The starting design was a 90-residue minibinder set against a DUF1642 domain-containing protein from Enterococcus.

Target sequence: MEERKFKCLKSFTSEGRYCLRDEIYTAYKISHGWKFVFENGEMNFTSNLFERTLEDWNTVIEEVAE

Starting design: MSLEEKIQEIMSNAKKELAERKARGWRKIVKRTKKKLRKLIYEETGITEIDIIVPVPGLLDEVSGELHVVFNWIISFGGQIHYFILRIPQ

In silico complex, binder last:
Amino acid sequence: MEERKFKCLKSFTSEGRYCLRDEIYTAYKISHGWKFVFENGEMNFTSNLFERTLEDWNTVIEEVAE
Amino acid sequence: MSLEEKIQEIMSNAKKELAERKARGWRKIVKRTKKKLRKLIYEETGITEIDIIVPVPGLLDEVSGELHVVFNWIISFGGQIHYFILRIPQ
């Protein structure tokens, strides 16, 4: 139900999954964390790991309204 | 094997090494792994401007109650950015 949206600022991979520059990606709230959906798959994070990961992704991903 | 597959193999081996030691002595493992990555990337592409950033690892609780030490890796070269998230169970 709860969603967070992110704009990809630079194309990148994470564990072989990828995001493309200028595309919008969505993370969905799940039981105890977030599911981030890439172009070619998804990855589950605990909430704490997700926030740390977003910090590490600060040059490639920007959270956007909606 | 492609360069990406060779990088993934190096990272998989680093994960196994970290897991075997439950992340004890991780600084030496990280240092050696960075060296292997730089050598591989240079040999395959000629690129010398290679950034490999590994923030200080943290402990994370899982819902199942398992503790993990997490190593985030950021590997940047030739306009490419590759992330690896190595989750090491304790």

The binder's third strand paired with the target's backbone at Thr13 and Glu15, placing binder Ile81, Tyr83 and Ile85 against a hydrophobic surface formed by target Phe12, Phe45, Trp57 and Val60. Its first two strands met the target helix bearing Leu49, Arg52 and Asp56. All structures and binding effects here are model predictions, and experiments might show otherwise.

Each variant was made from the best design so far, called the reference, and compared with it.

## Variant 1: H82S

With H82S, in the third strand, engagement with the target was predicted to remain steady. Serine kept histidine's hydrogen bond to target Thr13, suggesting that a small polar group sufficed. The starting design remained the reference.

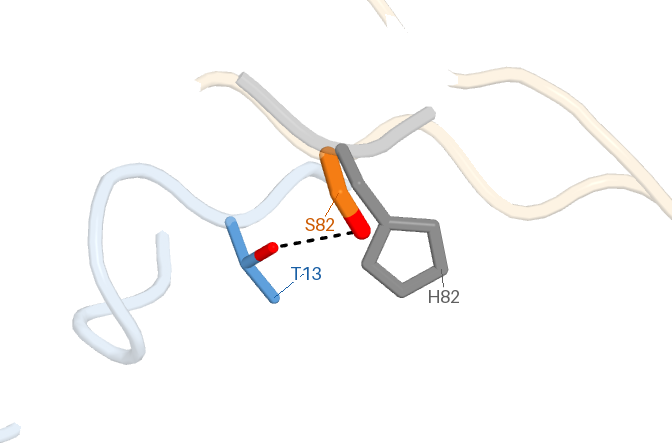
H82S beside target Thr13, with the old side chain gray, the new one orange and the target's residues blue. Each close-up shows one of several predicted models, with close polar atoms joined by dashes; only those that persist from model to model count as bonds in the text.

## Variant 2: Y83L

Against the reference, the third-strand replacement Y83L was predicted to bind far more strongly. Leucine retained the contacts with target Phe12, Trp57 and Val60 and the backbone pairing with Thr13, but lost the pairing with Glu15. Elsewhere, binder Ile85 and Arg87 lost hydrogen bonds, while Glu62 and Asn72 gained them to target Thr46 and Thr53, respectively. A smaller aliphatic group may have let the whole sheet settle more favorably. This variant became the reference.

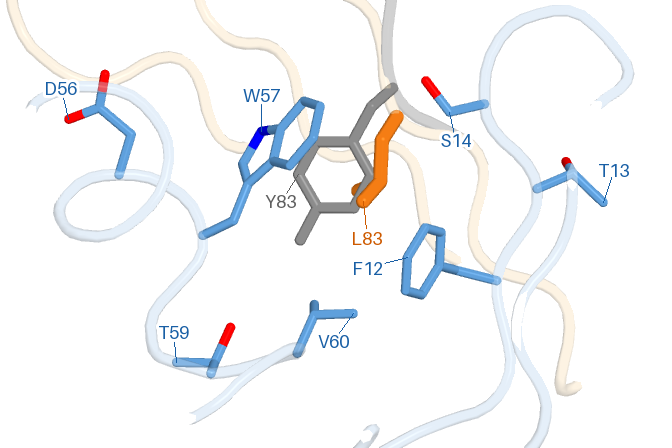
Y83L among target Phe12, Thr13, Ser14, Trp57 and Val60.

## Variant 3: S2T

On evaluation, S2T was computed to bind about as strongly as the reference. Neither residue at this N-terminal loop position touched the target steadily, and the loss of binder Leu83's contact with target Val60 carried no evident cost. The replacement was not kept.

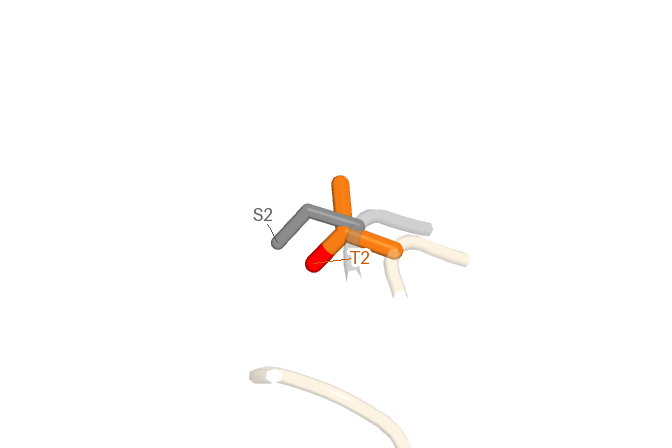
S2T, with no target residue near enough to be drawn.

## Variant 4: L83V

The L83V variant looked like a far worse binder than the reference in the model. Valine kept the backbone bonds and met target Phe12, Ser14 and Trp57, but no longer reached Val60; binder Glu62 also lost its bond to target Thr46. The shorter, beta-branched side chain probably fitted the hydrophobic surface less well. Leucine stayed.

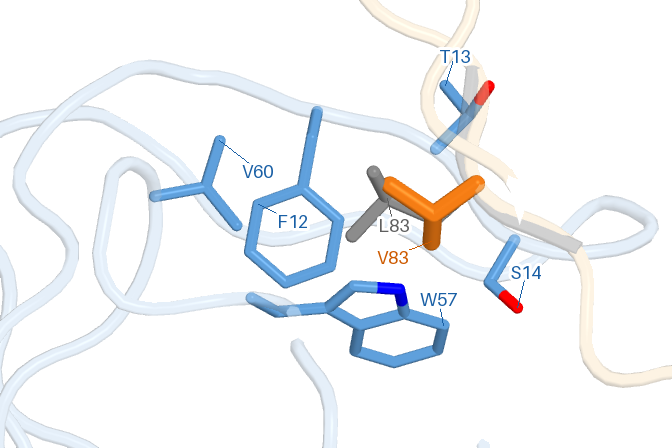
L83V with target Phe12, Ser14, Trp57 and Val60.

## Variant 5: L60M

The first-strand variant L60M was expected to bind about as well as the reference. Methionine, similarly nonpolar, lay against target Asn48, Leu49 and Arg52 as leucine had. Contacts lost at binder Glu62 and Arg87 made little apparent difference, and the reference stood.

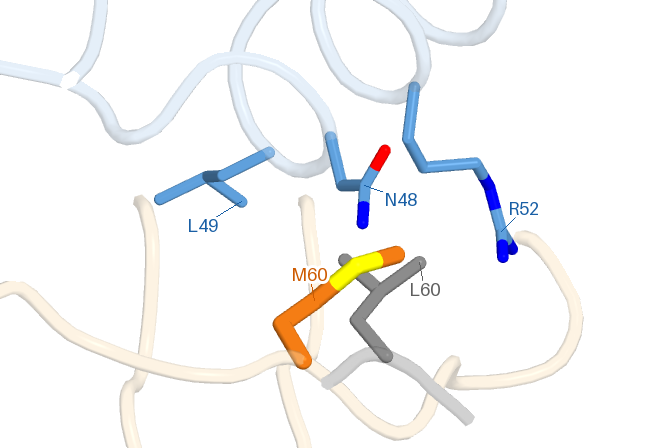
L60M against target Asn48, Leu49 and Arg52.

## Variant 6: P55I, E62D, I81Y

With P55I in the first strand, E62D in a loop and I81Y in the third strand, predicted engagement faded. Binder Ile55 still touched target Asp56, and binder Tyr81 still met target Lys10 and Phe12. The shorter Asp62, however, lost the binder's hydrogen bond to target Thr46. That may have contributed, though no replacement was isolated. None was kept.

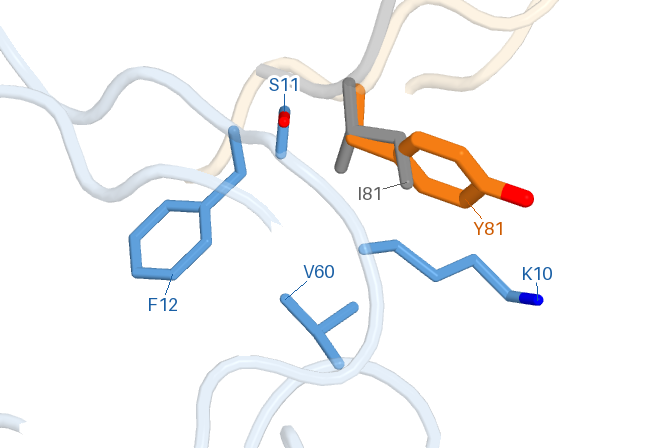
I81Y near target Lys10, Ser11, Phe12 and Val60.

## Variant 7: F84K

Compared with the reference, F84K in the third strand was predicted to be far weaker. Phenylalanine had rested against target Glu15, and although lysine might seem suited to an acidic neighbor, the variant could not be placed reliably on the target. The old contact did not explain so large a loss. Phenylalanine stayed.

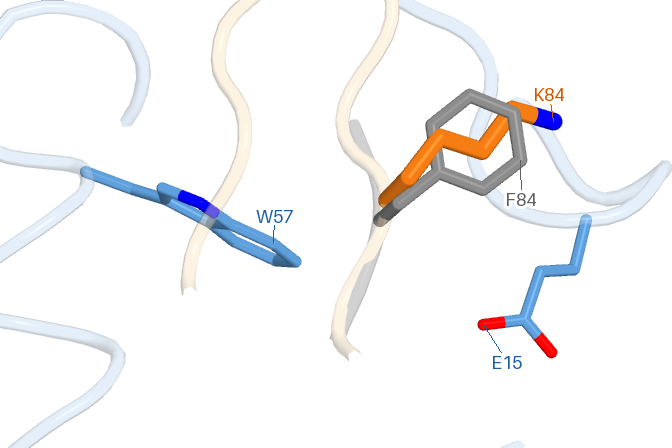
F84K laid onto the earlier design's pose, with target Glu15 and Trp57.

## Variant 8: P55S

When evaluated, P55S was computed to bind more strongly than the reference. Proline had merely touched target Asp56; serine kept that contact and hydrogen-bonded to both Asp56 and Arg52 on the target helix. The gain may have come from these bonds or from relieving the strand of a restrictive proline. This variant became the reference.

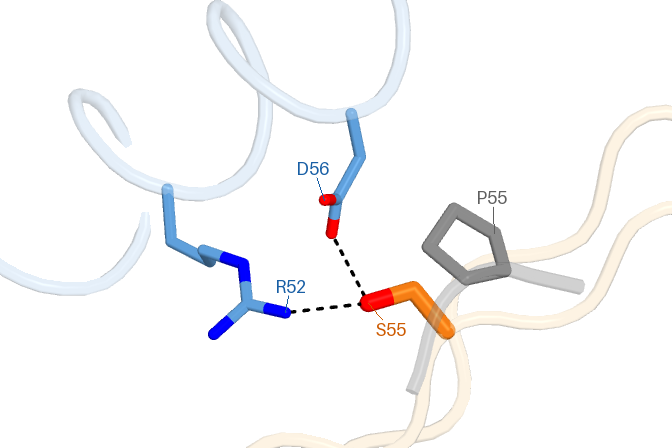
P55S beside target Arg52 and Asp56.

## Variant 9: S55D

The modelled S55D variant looked like a far worse binder than the reference. In place of serine's hydrogen bonds, aspartate formed a salt bridge with target Arg52, but it also brought negative charge close to target Asp56. Repulsion probably outweighed attraction, and serine was retained.

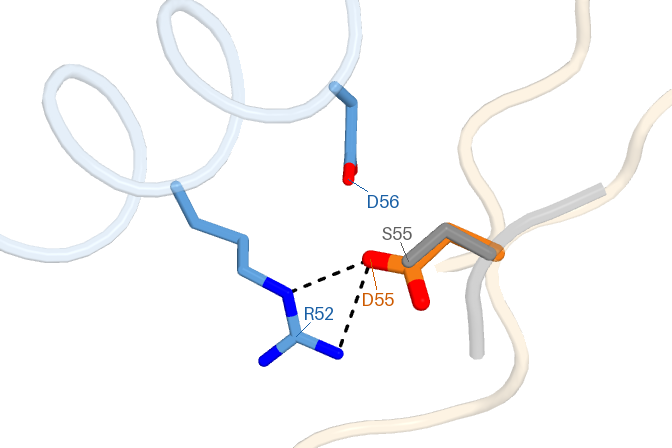
S55D with target Arg52 and Asp56.

## Variant 10: S55F, P57Y, R87Q

The variant combining first-strand S55F and P57Y with third-strand R87Q was predicted to bind more avidly than the reference. Binder Phe55 gave up serine's hydrogen bonds but still touched target Asp56. Binder Tyr57 kept proline's contact with target Arg52 and supplied its own bond to target Asp56, while binder Gln87 met target Leu49 as arginine had. Binder Leu59 and Asn72 also gained contacts with target Asn48 and Trp57, respectively. Tyrosine may have taken over serine's polar role, but the credit could not be divided. All three replacements entered the reference.

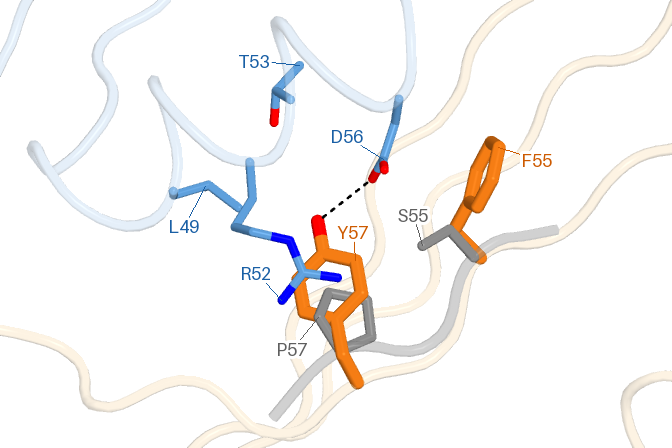
P57Y and S55F along target Leu49, Arg52, Thr53 and Asp56.

## Variant 11: F84I

The F84I variant's computed engagement faded sharply. Phenylalanine had touched target Glu15, whereas isoleucine left no dependable bound arrangement. Since a hydrophobic substitute fared poorly just as lysine had, the aromatic ring may have supported the binder's own structure. The replacement was discarded.

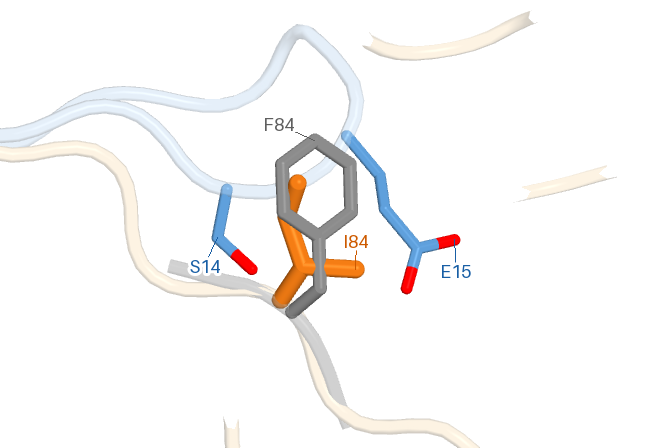
F84I laid onto the earlier design's pose, beside target Ser14 and Glu15.

## Variant 12: E4Y, F55N, I85R

Relative to the reference, the combination of E4Y, F55N and I85R was predicted to be far weaker. Tyr4, in the binder's first helix, gained a hydrogen bond to the backbone of target Gly16, but binder Asn55 only grazed target Asp56. In the third strand, Arg85 lost isoleucine's contacts with target Thr53 and Trp57, and binder Asn72 and Ile74 also parted from that tryptophan. A charge on this hydrophobic surface was a plausible cause, though it was not tested alone. The reference stood.

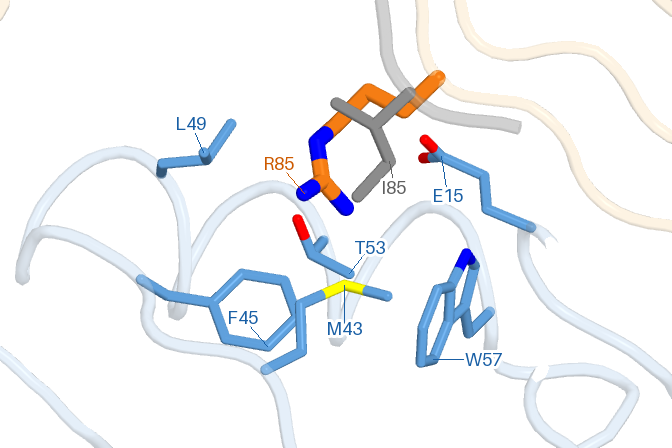
I85R among target Glu15, Phe45, Leu49, Thr53 and Trp57.

## Variant 13: L59Y, E62N, I81V

Evaluated together, L59Y, E62N and I81V gave far weaker computed binding than the reference. First-strand Tyr59 gained a hydrogen bond to target Thr46, but binder Asn62 lost glutamate's bonds to target Thr46 and Asn48. The smaller binder Val81 kept its backbone pairing yet fell short of target Val60. Either shortening could have mattered, and none of the three was adopted.

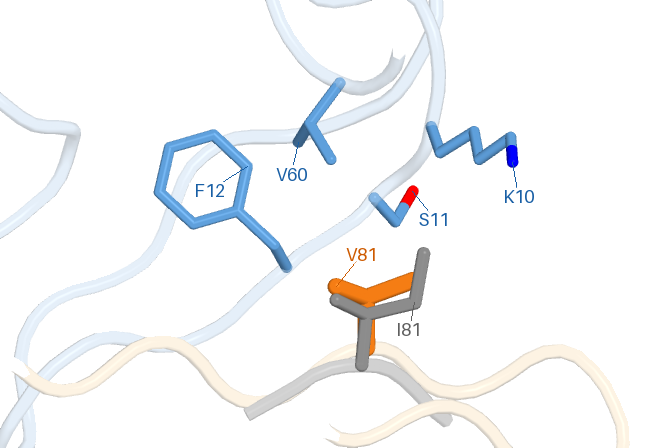
I81V near target Lys10, Ser11, Phe12 and Val60.

## Variant 14: Q8D

In the model, Q8D looked like neither a better nor a worse binder than the reference. Both residues at this first-helix position only skimmed target Glu15 and Gly16, perhaps too lightly for the added charge to matter. Glutamine stayed.

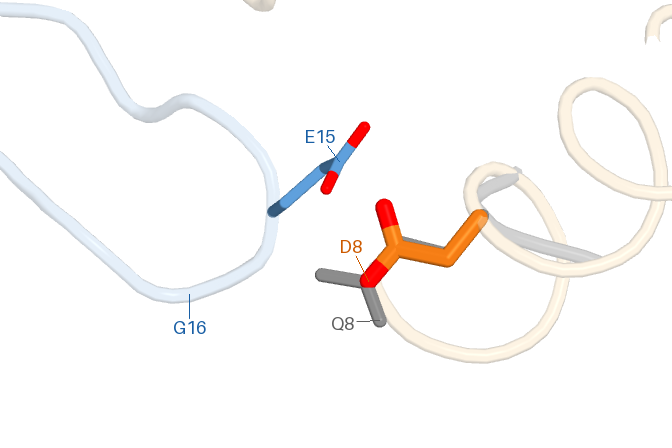
Q8D near target Glu15 and Gly16.

## Variant 15: L59S

The L59S variant was predicted to bind less avidly than the reference. Leucine had lain against target Asn48 and Leu49, which serine scarcely reached, and binder Leu60 and Glu62 each lost a hydrogen bond to target Asn48. Leucine's bulk may have steadied this whole segment, and it was retained.

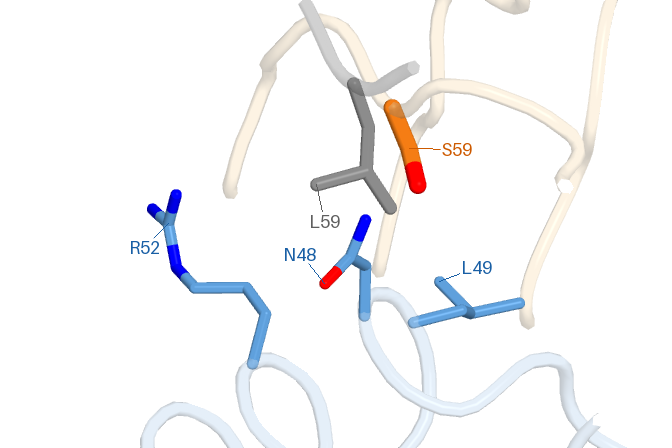
L59S beside target Asn48, Leu49 and Arg52.

## Variant 16: Y57K

With Y57K, engagement was expected to hold steady. Lysine still lay along target Arg52, but it placed like charges together and lost tyrosine's bond to target Asp56; binder Asn72 also parted from target Trp57. The contacts did not explain this tolerance. The reference was unchanged.

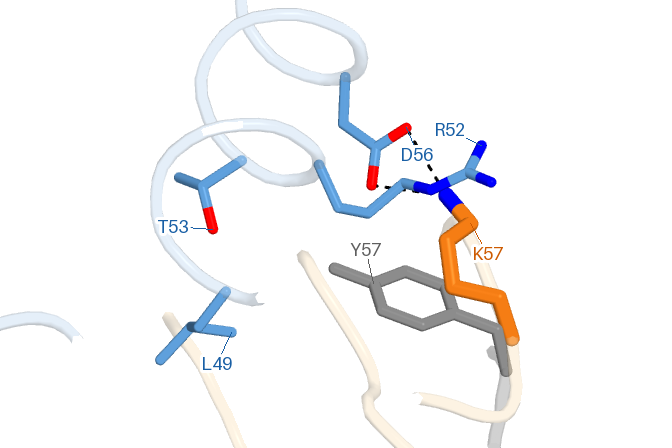
Y57K with target Leu49, Arg52, Thr53 and Asp56.

## Variant 17: L83H

Set against the reference, L83H was predicted to be far weaker. Histidine kept leucine's partners, touched target Val60, hydrogen-bonded to target Trp57 and restored the backbone pairing with target Glu15. This resembled the arrangement with the original tyrosine, suggesting that a polar ring suited the site poorly despite its added contacts. Leucine stayed.

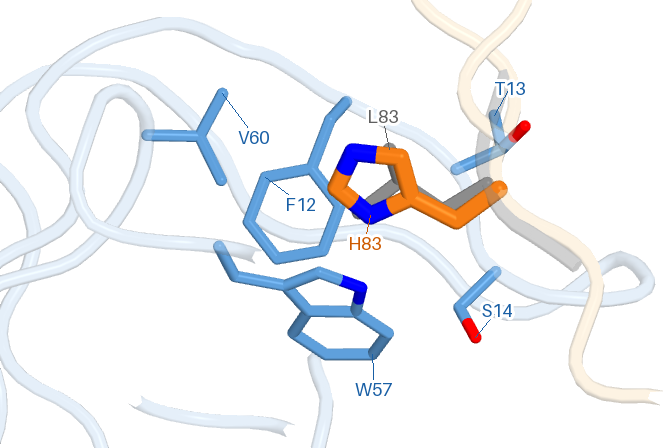
L83H among target Phe12, Ser14, Trp57 and Val60.

## Variant 18: F55K, Y57Q, E62L

On evaluation, the variant carrying F55K, Y57Q and E62L was computed to bind more weakly than the reference. Binder Lys55 touched target Asp56 without forming a salt bridge, and binder Gln57 hydrogen-bonded to target Arg52 instead of Asp56. In the binder's loop, nonpolar Leu62 could not reproduce glutamate's bonds to target Thr46 and Asn48, one possible cause among several. The set was not kept.

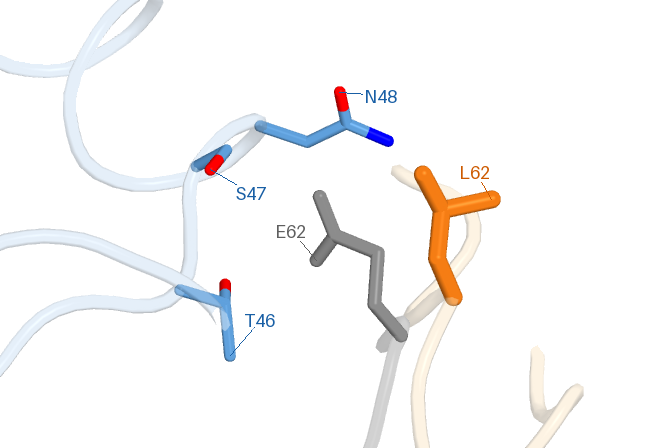
E62L beside target Thr46, Ser47 and Asn48.

## Variant 19: Y57V, E62Q, H82W

The variant with Y57V, E62Q and H82W looked like a far worse binder than the reference in the prediction. All three original residues had hydrogen-bonded to the target, but no trustworthy placement emerged after their replacement, so the loss could not be traced to any one. The reference stood.

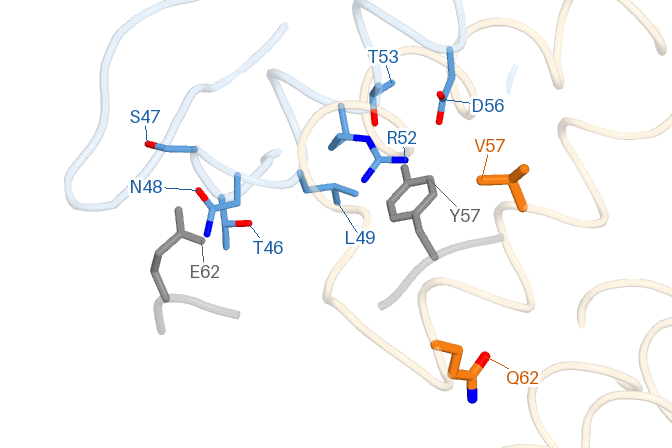
E62Q and Y57V laid onto the earlier design's pose, with target Thr46, Asn48, Arg52 and Asp56.

## What the predictions favored

The best design was variant 10, which differed from the start by P55F, P57Y, Y83L and R87Q. It was predicted to bind far better than the starting design, through a confidently modelled interface.

Final design: MSLEEKIQEIMSNAKKELAERKARGWRKIVKRTKKKLRKLIYEETGITEIDIIVFVYGLLDEVSGELHVVFNWIISFGGQIHLFILQIPQ

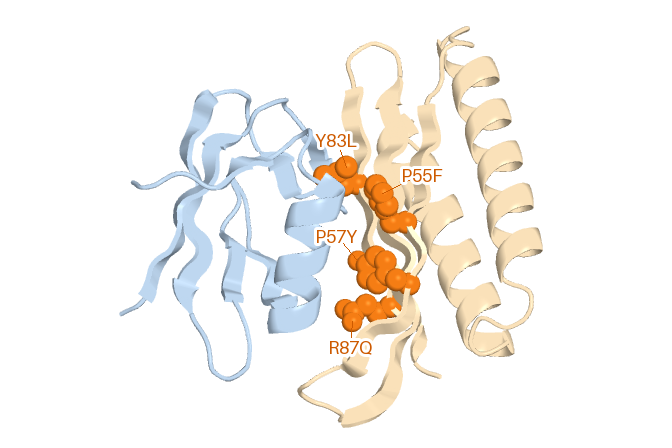
The final complex, with the target pale blue, the binder pale orange and the side chains that differ from the start as orange spheres.

The predictions favored a binder strand paired with the backbone of target Thr13 and presenting aliphatic side chains to target Phe12, Phe45, Trp57 and Val60. Fit mattered more than added contacts: at binder position 83, leucine far surpassed tyrosine, histidine and valine. Isoleucine appeared suitable at 81 and 85, although these were changed only in combinations. Binder Phe84 tolerated neither substitute tried, despite its modest contact.

Along the target helix, the favored binder had a bulky nonpolar Leu59, a hydrogen-bonding Asn72 and a Glu62 long enough to reach target Thr46 and Asn48. Every variant lacking that glutamate fared worse, though each carried other replacements. At binder position 55, serine improved on proline, and phenylalanine did better still when accompanied by Tyr57 and Gln87. Binder positions 2, 8, 57, 60 and 82 each accepted a single replacement with little predicted effect.

The predictions argued against negative charge beside target Asp56, a polar ring or shortened side chain at binder position 83, loss of the ring at 84, a small polar residue at 59 and, less certainly, a charged residue at 85.